Single mutations in a nanobody modelled against a Methanospirillum DUF4325 protein

The starting design was a 121-residue nanobody that sat against helices and loops of a DUF4325 domain-containing protein from Methanospirillum. All structures and binding outcomes here were computed predictions, not measurements.

Target sequence: MNIKVITLTGEHCISVDDGQKIFDLVHPLLEKGEDVTLDFTDIHICASPFFNTAIGQLLRDIPIEQLQGHLKFVNLSPYGNQVAKKVISNAKEYYTNPNLQKAIDDTLLGIAESA

Starting binder, numbered sequentially along the chain: QVQLQESGGGLVQPGGSLRLSCAASGRIFSIPAVSWFRQAPGKEREFVAVADWEFDYTFYADSVQGRFTVSRDDAKNTVYLQMNSLKPEDTAVYYCAITVAVTPGRLEDYWGQGTQVTVSS

Structure prediction before any mutation:
């Protein structure tokens, strides 16, 4: 399935809300093993909150090998590609390492709550 | 829960400057990104700027490029929009939107209430 990102987000992929729109569309398709192509034609910028929400979240319950086999990006700017690559790498490390996951979770919840 | 306090708006003559502030309070672990939007009466909300602190990168709408600058003060959990060479078409309510890390892999957007900026001779 080919999805033109601009039809969901507009020209700028920067927000959590925009990222969630993409996630909600893509996640069920990938769970079924369907191929998904995200087309970034006419997108001016993609910021890390968008990619963390749209793509990073997928690695919570979709194995990286399934993601790599079925999810593709086209027409993404060089900067957008760098952001996406880093986000996927960080999410892969986080979700496949239970000790790291627990350490990060404890830090975020403990310190934020005491503040 | 996170709360935003926006300030720095007002009436200014064309060619003048204003600095908008958006101060965040509450449970804030980190603020990886901020966006600024504006909305004139009867018009759709318009993108102004984004700062992606994770990549030390900013991006501006063509209409404000070279005139507006986004910055931050991490010690105060405050972000700024410096607006120079203001024009009547910059008249709008300006909104800041911060992205907050709540848990690993989970980010949330928080929007300010809006700050009126009026550029008039």
């Amino acid at each position: 399935m080919n999805i033109k990102v601009i039809t969901l987000t507009g020209e700028h992929c920067i927000s959590v809300d925009d990222g969630q729109k993409i996630f909600d569309l893509v996640h069920p398709l990938l769970e079924k093993g369907e191929d998904v192509t995200l087309d970034f034609t006419d997108i001016h910028i993609c910021a890390s909150p968008f990619f963390n929400t749209a793509i990073g979240q997928l690695l919570r319950d979709i194995p990286i090998e399934q993601l790599q086999g079925h999810l593709k990006f086209v027409n993404l700017s060089p900067y957008g590609n760098q952001v996406a690559k880093k986000v996927i790498s960080n999410a892969k490390e986080y979700y496949t390492n239970p000790n790291l996951q627990k350490a990060i979770d404890d830090t975020l919840l403990g310190i934020a709550e005491s503040a | 829960q996170v709360q935003l306090q926006e300030s720095g708006g007002g009436l200014v003559q064309p060619g003048g400057s204003l600095r908008l502030s958006c101060a965040a309070s509450g449970r804030i672990f980190s603020i990886p990104a901020v966006s600024w939007f504006r909305q004139a009466p009867g018009k759709e909300r318009e993108f102004v700027a984004v700062a992606d602190w994770e990549f030390d990168y900013t991006f501006y709408a063509d209409s404000v490029q070279g005139r507006f600058t986004v910055s931050r003060d991490d010690a105060k959990n405050t972000v700024y929009l410096q607006m120079n060479s203001l024009k009547p078409e910059d008249t709008a309510v300006y909104y800041c939107a911060i992205t907050v890390a709540v848990t690993p892999g989970r980010l949330e957007d928080y929007w300010g209430q809006g700050t009126q900026v009026t550029v008039s001779s």

In the binder's CDR2, D52 hydrogen-bonded to target S48, while F55, Y57 and F59 covered a surface including target I45, Y79 and V83. Binder A33, T99 and L107 gathered around target P49, and framework F47 lay against target H12 and I14. In CDR3, D109 hydrogen-bonded to the backbone of target V16 and D17. CDR1 residues R27 and F29 reached the target's C-terminal region.

F to M at position 55, in CDR2, was predicted to favor binding. Phenylalanine had touched target S48, Y79, V83 and K86; methionine kept only V83 and K86, and binder P104 lost target Y94. A flexible hydrophobic chain may have fitted better than a ring, although the contacts alone did not explain the gain. This design became the running best.

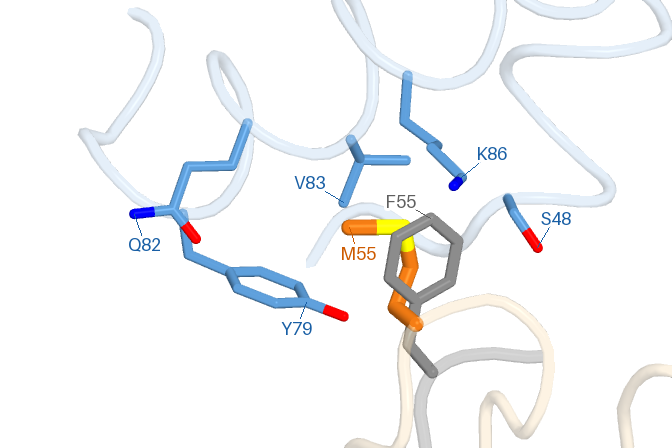
F to M at position 55 near target S48, Y79, V83 and K86, with the old side chain gray, the new one orange and target residues blue. Throughout, dashed lines are the polar contacts of just the one model drawn; the text goes by what most predictions agree on, which may be fewer bonds.

R to Y at position 27, in CDR1, amounted to a large loss in predicted binding. Arginine had no stable target contact in the running best, and the tyrosine variant could not be placed reliably, leaving the cause unclear.

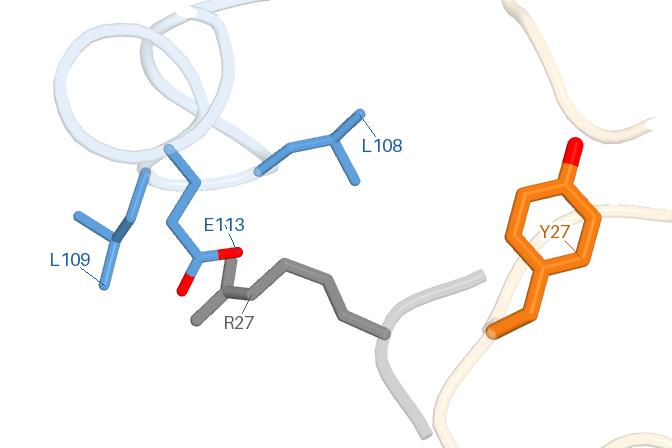
R to Y at position 27, overlaid on the earlier pose near target L108, L109 and E113.

The variant with M to R at position 55 was expected to bind far less tightly than the running best. Methionine had rested against target V83 and K86, whereas arginine yielded no dependable complex. A positive charge was probably unwelcome beside a valine and a lysine, and methionine was retained.

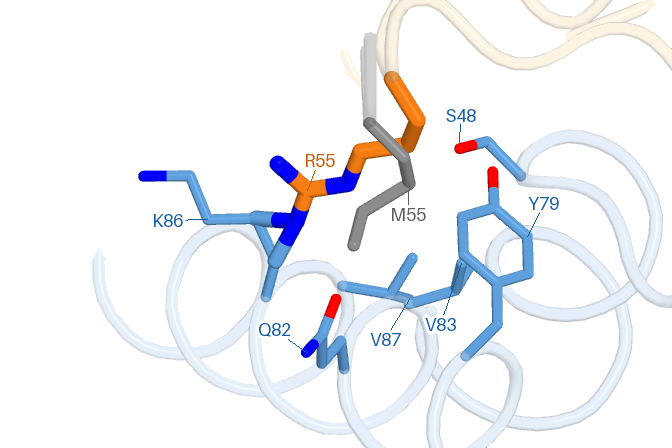
M to R at position 55, with target Y79, V83, K86 and V87.

With G to R at position 105, in CDR3, predicted affinity rose. Glycine had made no lasting contact, while arginine reached target A91 and Y94. Its long chain and flat guanidinium group plausibly covered helical surface that glycine left bare. The mutation joined M55 in the running best.

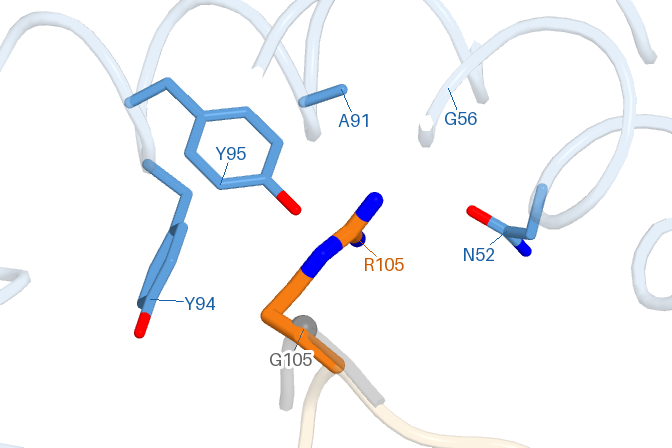
G to R at position 105, with target N52, A91, Y94 and Y95.

For L to I at position 107, computed binding was down. Both isomers touched target V16 and P49, and binder R105 even gained a hydrogen bond to target Y94. The contacts did not account for the decline, though branching nearer the backbone may have suited CDR3 less well. Leucine stayed.

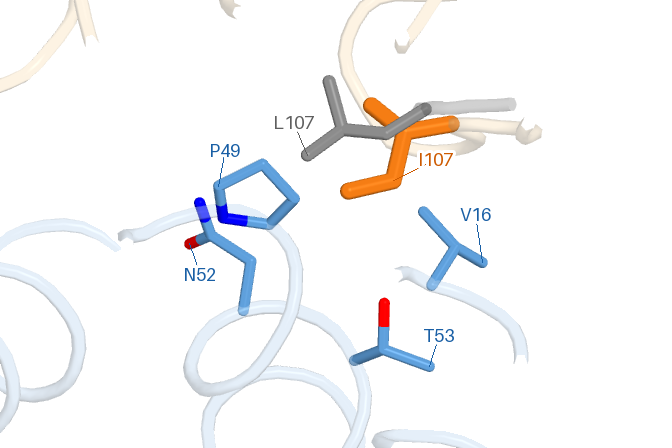
L to I at position 107, with target V16, P49, N52 and T53.

D to F at position 109 strongly disfavored modelled binding. Aspartate had lain against target S15, V16 and D17, hydrogen-bonding to the backbone of the latter two, and no reliable arrangement emerged with phenylalanine. Those bonds, which a phenyl ring cannot replace, apparently outweighed any repulsion from the like charge of target D17.

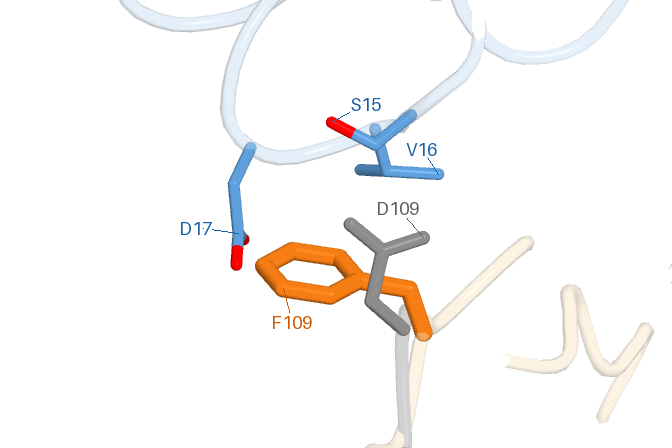
D to F at position 109, overlaid on the earlier pose near target S15, V16 and D17.

R to G at position 27 registered as a loss for predicted binding. Arginine had only grazed target A112, and glycine made no consistent contact. Binder S35 gained target I14 and binder P104 gained target L108, so the contacts offered little explanation; a looser CDR1 was one possibility.

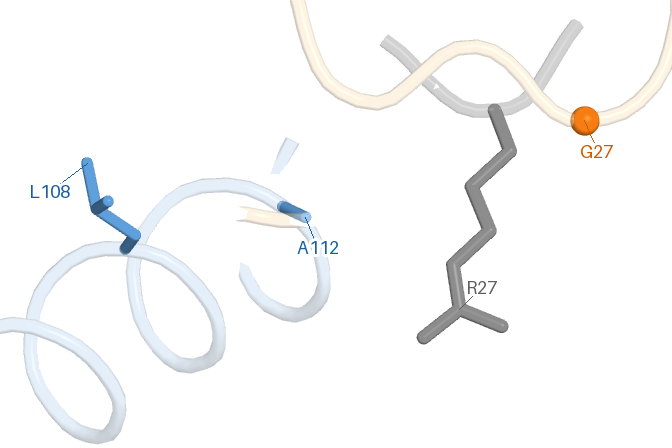
R to G at position 27, with target L108 and A112.

The design with F to Q at position 59 was expected to bind about as well as the running best. Packing against target I45 gave way to glancing contact with target H44 and I45, while binder S35 picked up target I14. The ring seemed dispensable here, but the mutation was not carried forward.

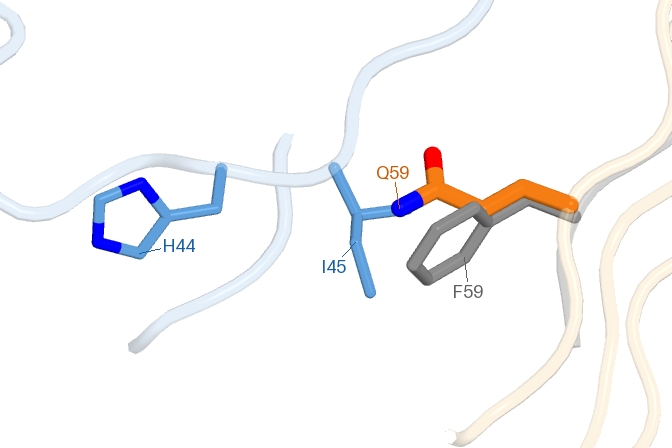
F to Q at position 59, with target H44 and I45.

When R to T at position 27 was introduced, predicted affinity fell sharply. The faint contact with target A112 disappeared, although binder I28 now met target I111 and binder P104 met target L108. Since aromatic, minimal and small polar replacements had all fared worse, arginine may have contributed through loop shape or overall charge.

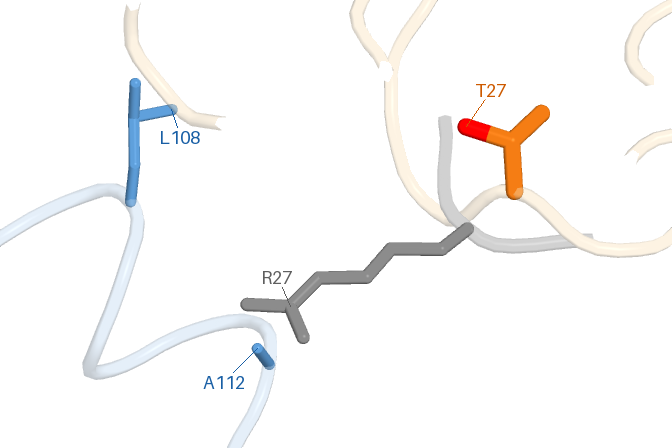
R to T at position 27, with target L108 and A112.

The prediction for E to S at position 54 was weaker binding. The glutamate had a backbone hydrogen bond with target K86, whereas serine bonded to target S48 instead. Removing a negative charge near that lysine may have cost more than the new bond returned, and glutamate was kept.

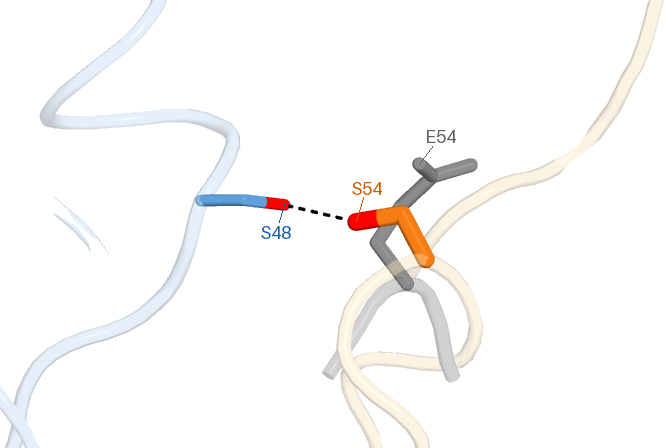
E to S at position 54, with target S48.

T to W at position 99, in CDR3, was predicted to disfavor binding heavily. Threonine had nestled against target P49, and the tryptophan variant had no trustworthy placement. With binder A33 and L107 also around that proline, there was probably too little room for an indole ring.

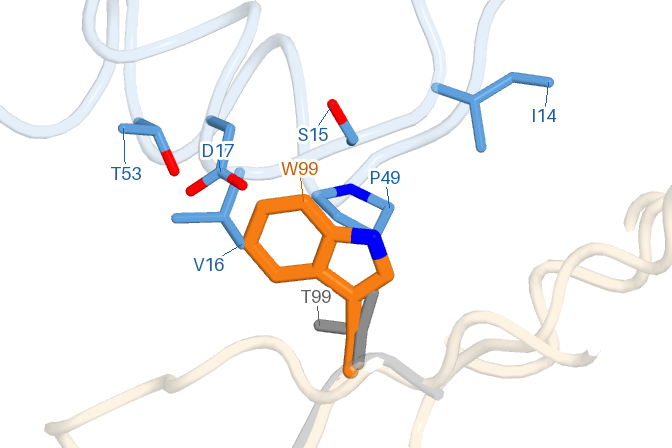
T to W at position 99, overlaid on the earlier pose near target I14, V16, P49 and T53.

Y to S at position 57, in CDR2, came out as a gain for predicted binding. Tyrosine had simply leaned on target Y79; serine kept that contact and added a hydrogen bond to it. Binder F59 also reached target Y79, suggesting that the smaller residue made room for its neighbor. The running best now carried M55, S57 and R105.

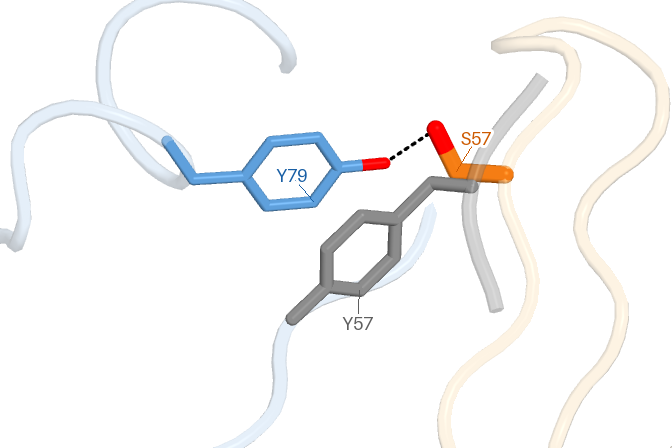
Y to S at position 57, with target Y79.

The variant with L to F at position 107 was modelled to bind about as tightly as the running best. Leucine had touched target V16, P49 and N52, but phenylalanine kept only N52, and binder D109 no longer packed against target D17. Why these losses were tolerated was unclear, though phenylalanine, like leucine, lacks isoleucine's branch near the backbone. Leucine remained.

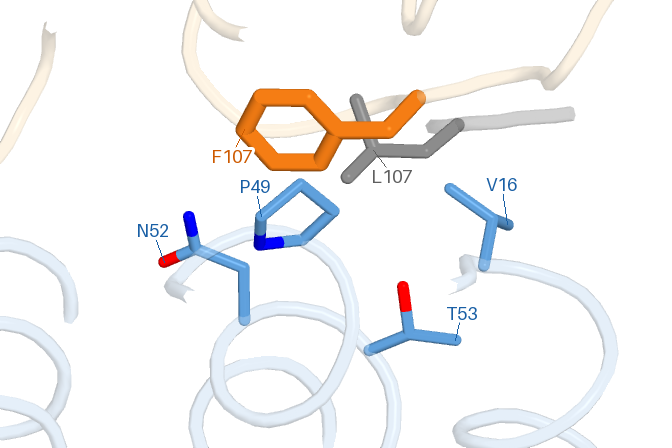
L to F at position 107, with target V16, P49, N52 and T53.

With D to S at position 52, computed affinity dropped steeply. Aspartate had fitted against target A47 and S48, hydrogen-bonding to both the backbone and side chain of S48. The serine variant had no convincing docked position, perhaps because a short, neutral hydroxyl could not reproduce those bonds.

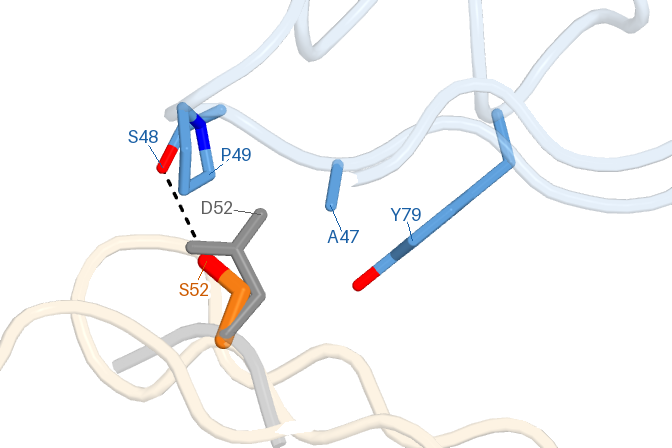
D to S at position 52, with target A47, S48, P49 and Y79.

For D to N at position 52, predicted binding was far down. Asparagine preserved the size of the residue facing target A47 and S48, yet the complex again became uncertain. This suggested a need for the carboxylate itself, since the amide removes the charge and turns one hydrogen-bond acceptor into a donor.

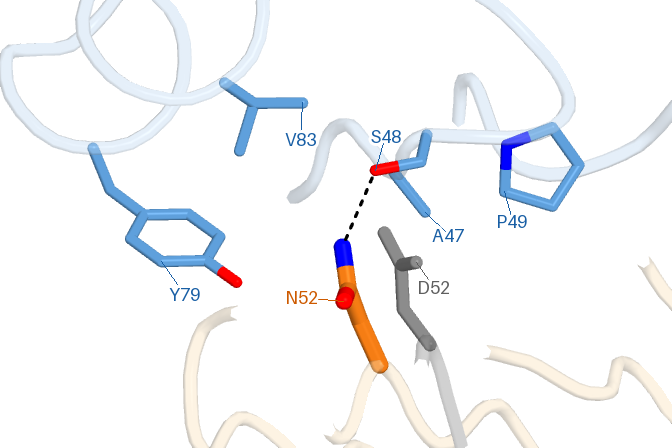
D to N at position 52, with target A47, S48, P49, Y79 and V83.

F to N at position 29, in CDR1, had a roughly neutral influence on predicted binding. Contact with target L108 vanished, as did the packing of binder P104 on target I104 and of binder D109 on target D17. These contacts appeared to contribute little, and the running best was left unchanged.

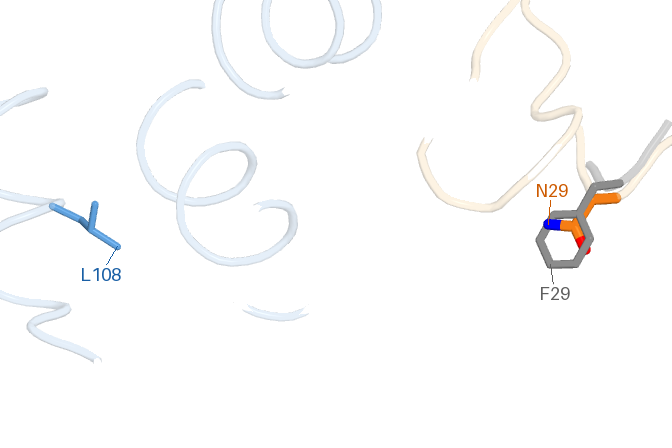
F to N at position 29, with target L108.

The best design overall combined F to M at position 55, Y to S at position 57 and G to R at position 105. Its predicted binding was far better than that of the start, and its interface was modelled with confidence.

Final binder: QVQLQESGGGLVQPGGSLRLSCAASGRIFSIPAVSWFRQAPGKEREFVAVADWEMDSTFYADSVQGRFTVSRDDAKNTVYLQMNSLKPEDTAVYYCAITVAVTPRRLEDYWGQGTQVTVSS

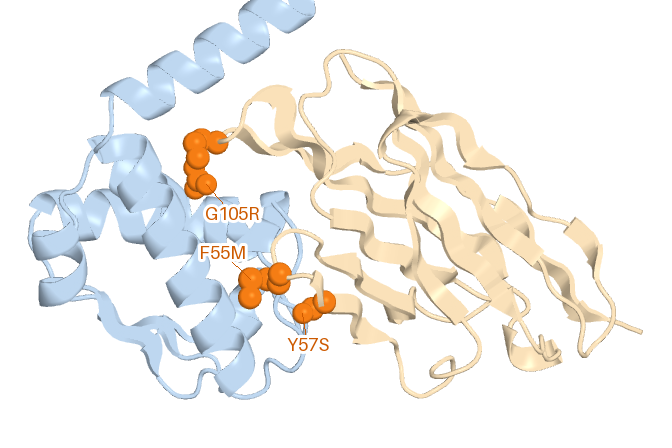
The final complex, with the target pale blue, the binder pale orange and the mutated side chains M55, S57 and R105 as orange spheres.

Taken together, the predictions favored a binder with aspartates at positions 52 and 109, placed to hydrogen-bond with target S48 and the backbone of target V16 and D17, respectively. Around them, they preferred flexible, hydrophobic methionine at 55 against target V83 and K86, small, polar serine at 57 beside target Y79, and long arginine at 105, which ultimately lay along target A91, Y94 and Y95 and bonded to target N52. They also supported keeping glutamate at 54, compact threonine at 99 and, for less evident reasons, arginine at 27. Position 107 accepted leucine or phenylalanine, and positions 29 and 59 each tolerated the polar residue tried, although 59 was tested before it reached target Y79. The predictions argued against neutral replacements for either aspartate, positive charge at 55, a bulky ring at 99 and isoleucine at 107.